Tuning a minibinder against a MarR-family regulator

A phenylalanine on a strand is the lone aromatic residue in a site otherwise made of helices and loops. The site belongs to the target, a MarR-family DNA-binding transcriptional regulator from Actinomycetes, and the binder is a 66-residue helical miniprotein. All structures and effects here are computed rather than measured, with each effect drawn from a comparison of scores for predicted interfaces.

Target sequence: MLDDRPFHAMRLVLREHGIRWQRALPDLTKPQYAVLAALAEATELEQNLLVEAAASTKATLADLLARLEAQGVVERRTEPRDRRRRFVSLTDKGREIYAAARPRADAVSETFLRELEPDDRRELTRLLSLMVDSRGR

Starting binder: MKRYKSVNEAYSEYLRLLREYSGEEFERRKRELFAPLRAYLRARMEPEKAEYRFGIFRRAMRANEQ

Predicted starting complex, target first:
């Protein structure tokens, strides 16, 4: 029989993380932040790469990007030779929002990670990555 | 070794390989993208973040192949 206690514990951790996130960053969802973070590291990214960065679906990401674009946070362009390929970049406003958000997002993460010894923190990351990466086999 | 100017360039090459090849030939050529992409990422960010971003690219590839 499978032991479901790990998934219940993960649910509790994510519930508490969400509460602290809402207090620290009420105007920016976790998927929106993930998009901004990915774009801040690159000049421009193809939209399909952002689906994975936001841990989202194509439809949910499209809605999210439309909202960010309407707010002047991101810009989108289409590849002239292949209109299925869309590219996204941050505006100056988007860069400012990300820069202001990053220390607050980091602080939320540290609340949970600080409670772990460094070796346990690394092992947690390794185990979660193993679970995520093996699903695509 | 290829030198990428962006993650988008690597992804464009991947999409070309996906269109042009299949089977073992596709898999071999796909694997040839990995070292240059990792080199590009490691030149621009800390090693752990570079591996995280490479993981995102790998998952995007798998999504296209299913």
């Amino acid at each position: 029989m499978l032991d479901d206690r790990p998934f219940h514990a993960m649910r509790l951790v994510l519930r508490e993380h969400g509460i602290r996130w809402q207090r620290a960053l009420p105007d920016l969802t976790k998927p929106q932040y993930a998009v901004l973070a990915a774009l801040a590291e690159a000049t421009e990214l193809e939209q399909n790469l952002l689906v994975e960065a936001a841990a989202s679906t194509k439809a949910t990401l499209a809605d999210l990007l439309a909202r960010l674009e309407a707010q002047g946070v991101v810009e989108r362009r289409t590849e002239p030779r292949d209109r299925r390929r869309r590219f996204v970049s941050l505006t100056d406003k988007g860069r400012e929002i990300y820069a202001a958000a990053r220390p607050r997002a980091d602080a939320v993460s540290e609340t949970f990670l600080r409670e772990l010894e460094p070796d346990d923190r690394r092992e947690l990351t390794r185990l979660l990555s193993l679970m995520v990466d093996s699903r695509g086999r | 070794m290829k030198r990428y100017k962006s993650v988008n360039e690597a992804y464009s090459e991947y999409l070309r390989l996906l269109r042009e090849y299949s089977g073992e030939e596709f898999e071999r050529r796909k694997r040839e993208l990995f070292a240059p992409l990792r080199a590009y990422l490691r030149a621009r960010m800390e090693p752990e973040k570079a591996e995280y971003r490479f993981g995102i690219f790998r998952r995007a590839m798998r999504a296209n192949e299913q």

The binder's helix 1 lies along target residues E44 to L49 and reaches R85 and that phenylalanine, F87. Its helix 3 runs from target A38 and E41 past E52 toward D133. Each mutant is built from and compared with the baseline, the best design so far.

What happens when Y11K in helix 1 joins R53N and F57V in helix 3? Binder Y11 rests against target E46, N48 and L49, binder R53 meets target A38 and forms a salt bridge with E41, and binder F57 grazes target L49. Predicted binding is far weaker, and the mutant cannot be placed reliably. Losing aromatic bulk around target L49 may contribute, but the replacements cannot be judged separately.

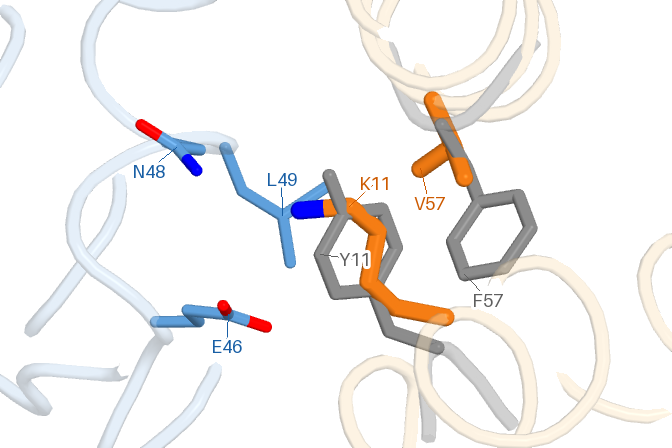
Y11K and F57V near target E46, N48 and L49, with old side chains in gray, new ones in orange and target residues in blue. In every panel, a dashed line is a polar contact in that particular model; the text follows the consensus of the predictions, so the two can differ.

How does helix 3 respond to F57E with A63P? The original phenylalanine and alanine make only light contact with target L49 and E52, respectively. The mutant is far inferior by the score, and its position on the target is uncertain. Either replacement could be responsible, since a charged group is a poor partner for leucine and proline tends to break helices.

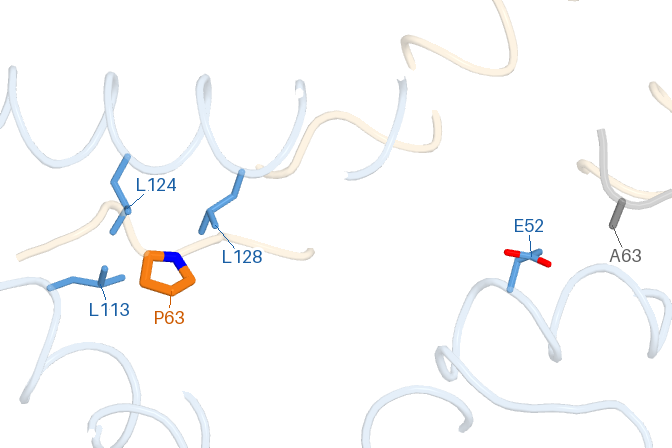
A63P, laid onto the earlier design's pose, with target E52, L113, L124 and L128.

What do R59K and A63Q do in the same helix? Binder R59 lies against target E52 and V132 and forms a salt bridge with D133, while binder A63 brushes target E52. The pair is predicted to diminish binding. No dependable arrangement of the complex emerges, so contacts cannot explain the loss.

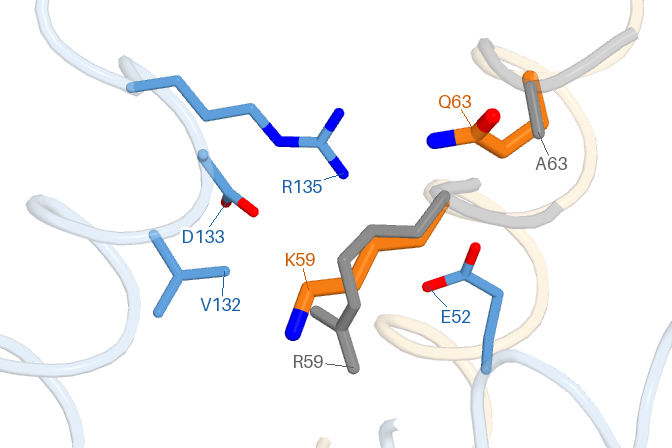
R59K and A63Q beside target E52, V132, D133 and R135.

What follows from R53Y alone? This helix 3 arginine touches target A38 and pairs its charge with target E41. Predicted binding is stronger, and the mutant becomes the baseline. The tyrosine lies against target A38, E41 and A42 and hydrogen bonds to the backbone of A37 and A38. Binder I56 shifts from target E52 to L49, and binder R59 loses its bridge to target D133. A ring with a polar tip apparently suits this stretch of target helix well enough to outweigh the lost salt bridges.

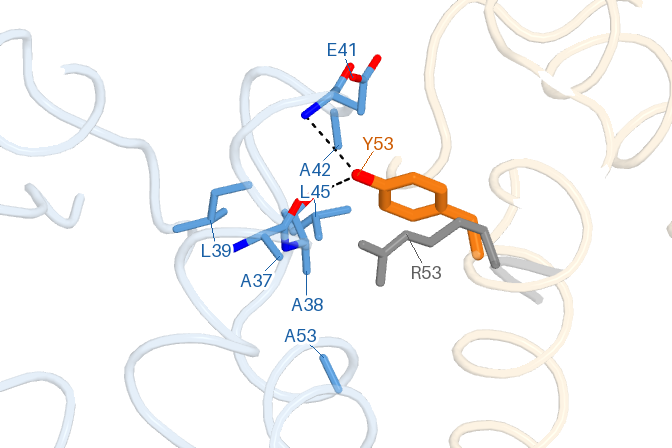
R53Y among target A37, A38, E41 and A42.

How does the baseline take R59N with Q66W? Binder R59 now rests on target E52 and V132, while Q66, at the binder's end, has no lasting contact. This mutant is expected to be a weaker binder. The asparagine keeps target E52 but misses V132, the tryptophan finds no steady partner, and binder Y53 loses its hydrogen bond to target A38. Shorter reach at position 59 is a plausible cause, though it is not isolated.

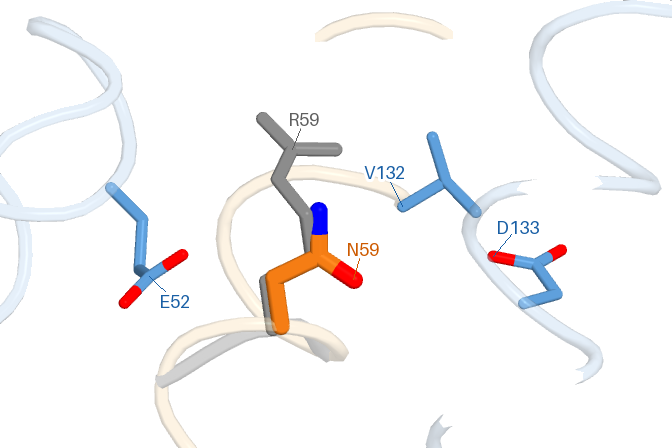
R59N with target E52, V132 and D133.

What comes of combining N8Y, L15E and R58H? In helix 1, binder N8 hydrogen bonds to the backbone of target E44 and E46 and nestles against L45 and F87, while binder L15 skims target E46 and R85. In helix 3, binder R58 forms a salt bridge with target D133. The combination is predicted to impair binding severely. With no trustworthy placement for the mutant, the loss cannot be traced to a particular contact.

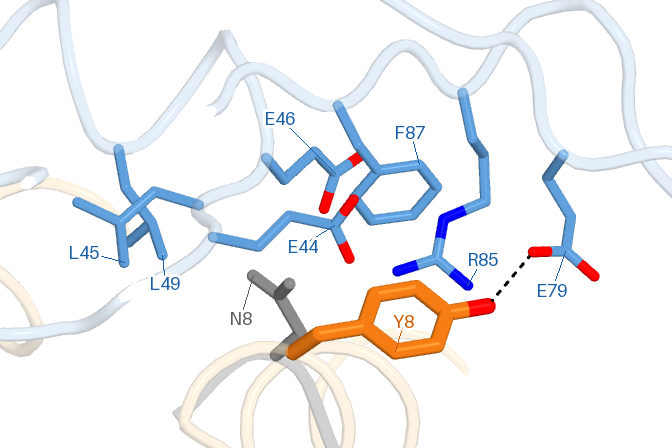
N8Y near target E44, L45, E46 and F87.

What is the effect of Y52L in helix 3? The tyrosine only grazes target A34, A38 and A53. Predicted binding is about the same, and the baseline stays. The leucine makes no steady contact, which suggests that the ring's glancing touches add little.

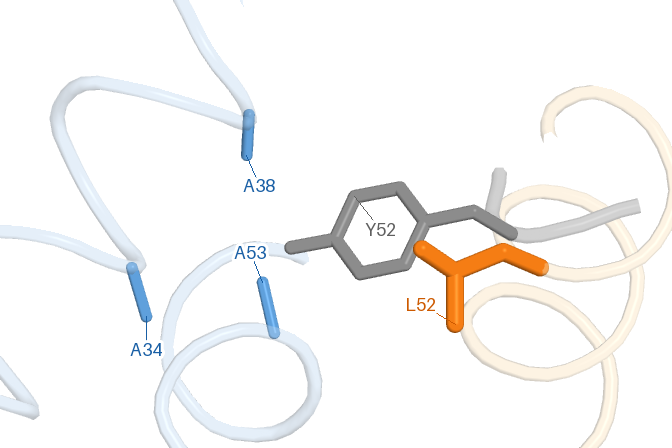
Y52L beside target A34, A38 and A53.

How does N8Y fare by itself? The asparagine bonds to the backbone of target E44 and E46 and touches L45 and F87. The mutant is far inferior by the score. The tyrosine gives up those backbone bonds, instead bonding to target E79 and leaning on R85 and F87, and binder Y11 loses touch with target N48. The small amide probably fits the target's loop in a way the bulky ring cannot.

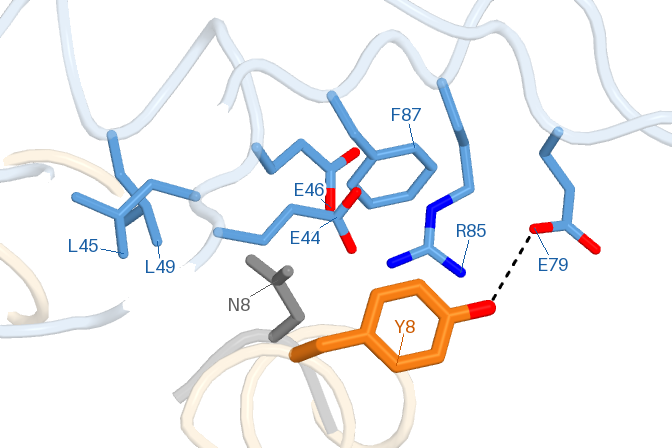
N8Y with target E44, E46, E79, R85 and F87.

What about S12I, a turn further along helix 1? The serine hydrogen bonds to target R85. Predicted binding is much weaker. Isoleucine touches target F87 but has no hydroxyl to keep the bond, and binder Y11 loses target N48 while contacts along helix 3 rearrange. The position seems to need a small polar side chain more than extra hydrophobic surface.

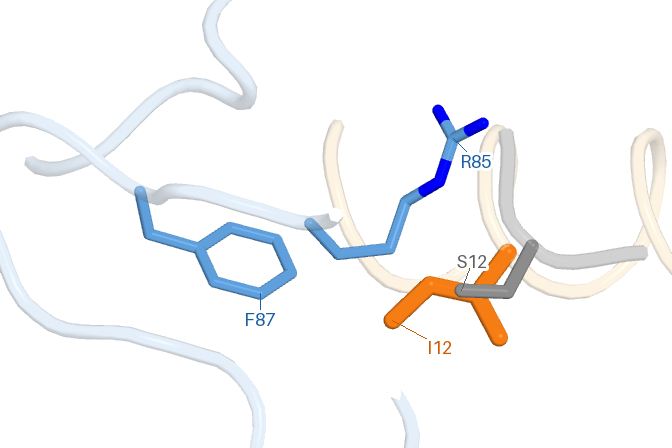
S12I next to target R85 and F87.

What results from N8I together with A60E? Binder N8 holds the backbone of target E44 and E46, and binder A60, in helix 3, lightly meets target N48, L49 and E52. This mutant is expected to be a far weaker binder, and its placement is unresolved. Isoleucine's side chain cannot hydrogen bond, and the new glutamate may crowd the interface or repel target E52, so both could contribute.

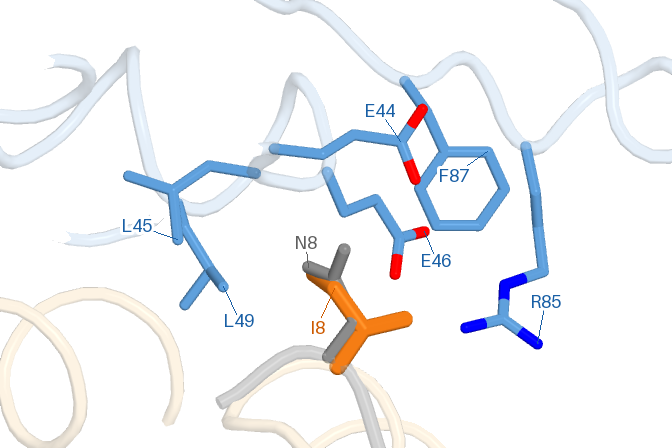
N8I, laid onto the earlier design's pose, near target E44, L45, E46 and F87.

And if N8I comes with R58H and R59H? The asparagine bonds to the target's loop, binder R58 pairs with target D133, and binder R59 lies on target E52 and V132. The set is predicted to diminish binding. Binder I8 touches target E44 and F87 without the backbone bonds. Binder H58 has no stable partner, while H59 keeps the old contacts and hydrogen bonds to target D133. The result fits a need for asparagine at position 8, although the histidines may share the cost.

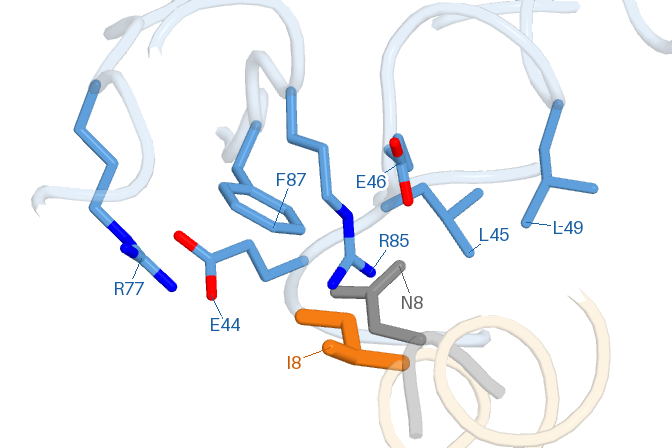
N8I among target E44, L45, E46, R85 and F87.

What do R42E in helix 2 and E46D in the following binder loop bring? Neither original residue has a steady contact with the target. The mutant is superior by the score, and both replacements enter the baseline. The new residues also lack steady contacts, but binder R58 now lies against target D133 and binder R59 regains its salt bridge there. An indirect effect on helix 3 is possible, though the contacts do not show how it would arise or which replacement matters.

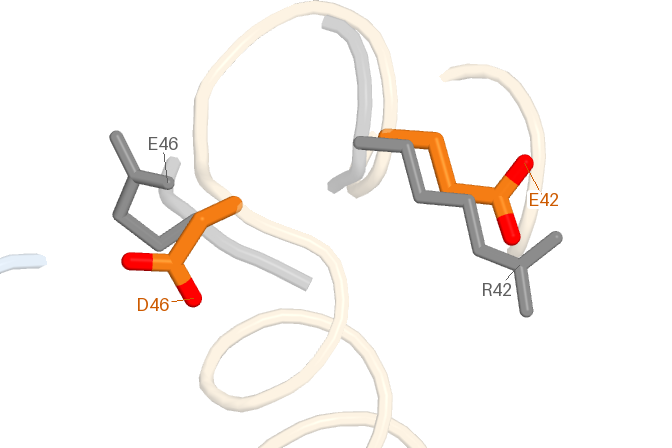
R42E and E46D on the binder, with no target residue close enough to be drawn.

What does A63R do near the end of helix 3? The alanine just reaches target E52. Predicted binding is essentially unchanged, so the replacement is not kept. The arginine forms a salt bridge with target E52, lies along V51 and E52, and hydrogen bonds to the backbone of N48. The cost of immobilizing and dehydrating a long charged side chain may offset these additions.

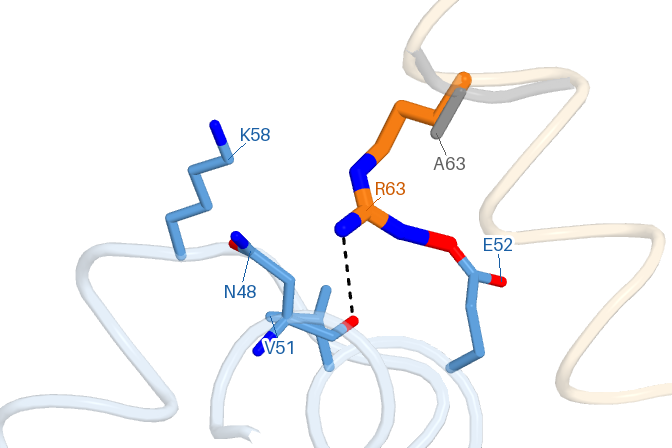
A63R with target N48, V51, E52 and K58.

How does R59K behave on its own? In this baseline the arginine touches target E52 and bridges to D133. The replacement is predicted to impair binding. Lysine lies against target E52 and V132 but makes no salt bridge. Positive charge alone seems insufficient, perhaps because arginine's longer reach and broad tip fit better between these acidic residues.

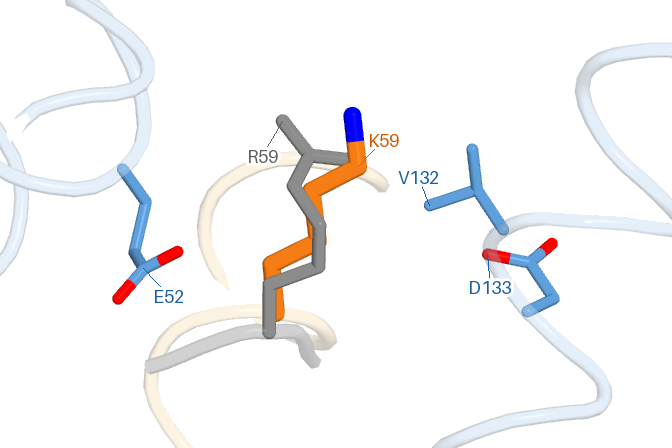
R59K near target E52, V132 and D133.

What happens when A10L in helix 1 accompanies A63R? Binder A10 has no lasting target contact, and binder A63 brushes target E52. Predicted binding is far weaker. The binder shifts, so that its V7 and N8 leave target L45 and N8 loses its bond to target E44. Binder Y4 and S6 now meet target R85, binder V7 bonds to target E46, and the arginine pairs with target E52. Since A63R alone is neutral, A10L is implicated, by itself or in combination, perhaps because its bulk alters how helix 1 sits.

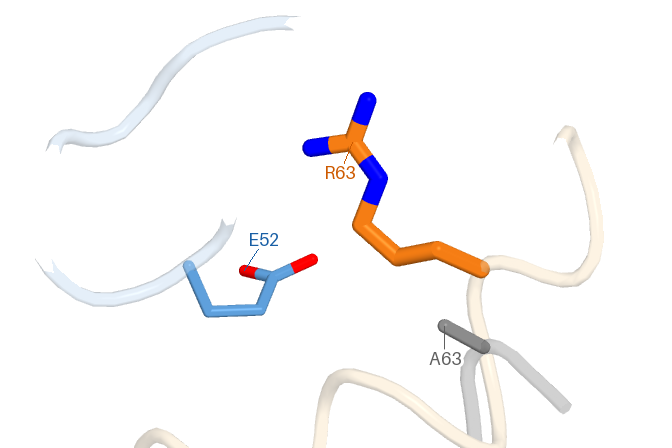
A63R beside target E52.

What if A63R comes with R31E and R62E? Binder R31, in helix 2, has no steady target partner. In helix 3, binder R62 touches target D133 and G136 and bonds to the backbone of D133, while binder A63 skims target E52. The trio is predicted to boost binding and joins the baseline. Neither glutamate holds a target contact. Binder R63 lies on target V51 and bridges to E52, despite the like charge of target R135 nearby. Elsewhere, binder N8, E48 and I56 gain contact with target E46, R122 and E52, respectively, while binder L15 and Y53 lose some of theirs. The gain appears to need at least one glutamate, but the contacts do not say which.

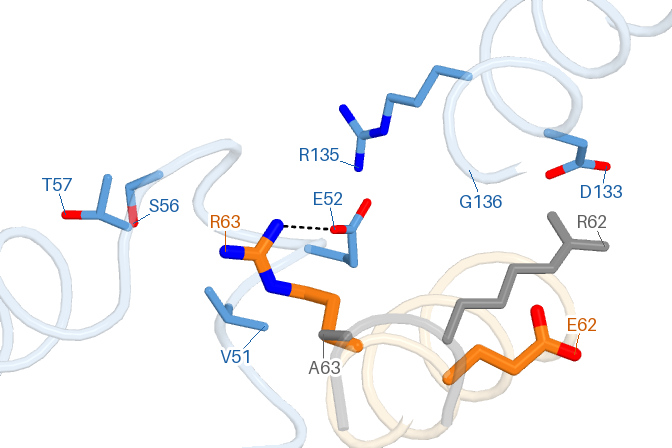
A63R and R62E among target V51, E52, D133, R135 and G136.

How do E48P and I56M affect helix 3? Binder E48 forms a salt bridge with target R122, and binder I56 sits against target E52 and A53. The mutant is about level by the score, and the baseline stands. Proline drops the bridge, methionine keeps the isoleucine's contacts, and binder R63 adds a bond to the backbone of target S56. Both positions may be tolerant, unless opposing effects cancel.

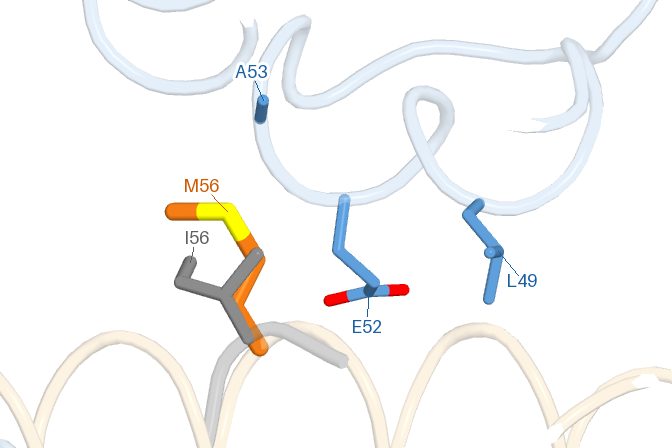
I56M with target L49, E52 and A53.

What does reversing a charge with R58D do? This helix 3 arginine pairs with target D133 but also lies near the positive target R137. The mutant is expected to be a weaker binder. Aspartate holds no steady contact, probably being both too short and of the same charge as target D133.

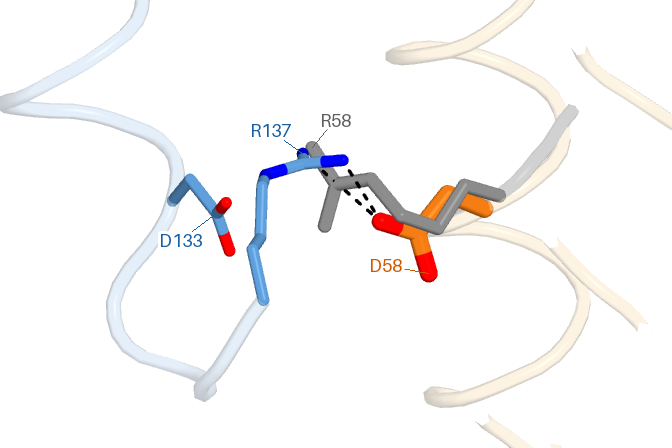
R58D near target D133 and R137.

The best design overall is therefore the baseline carrying R31E, R42E, E46D, R53Y, R62E and A63R. It is far superior to the start by the score, and its interface is predicted with confidence.

Final binder: MKRYKSVNEAYSEYLRLLREYSGEEFERRKEELFAPLRAYLEARMDPEKAEYYFGIFRRAMERNEQ

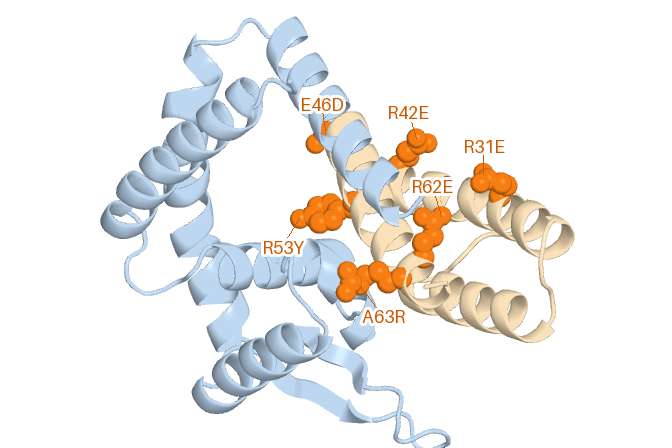
The whole final complex, with the target in pale blue, the binder in pale orange and side chains that differ from the start as orange spheres.

On the binder's helix 1, the predictions favor small polar side chains at positions 8 and 12: asparagine for the backbone of target E44 and E46, and serine for target R85. Beside them, binder V7 covers target L45 and binder Y11 covers target E46, N48 and L49, though neither is tested alone.

On helix 3, they favor tyrosine at position 53 against target A38 and E41, and arginines at 58 and 59 for target D133, with the latter also reaching E52. Binder I56, F57, A60 and M61 provide a nonpolar face across target L45, L49, E52 and A53, and binder K49 pairs with target E41. Arginine at binder position 63 is neutral alone, and the acidic replacements without steady target contacts are supported only in the groups in which they appear.

The predictions argue against bulky or nonpolar side chains at binder positions 8 and 12, an acid at 58 and a shorter side chain at 59, even lysine. Less directly, they warn against leucine at 10, glutamate at 57 or 60 and proline at 63. Overall, they favor a binder that keeps its hydrogen bonds to the target's loop while offering an aromatic ring and long basic side chains to the target's acidic helices.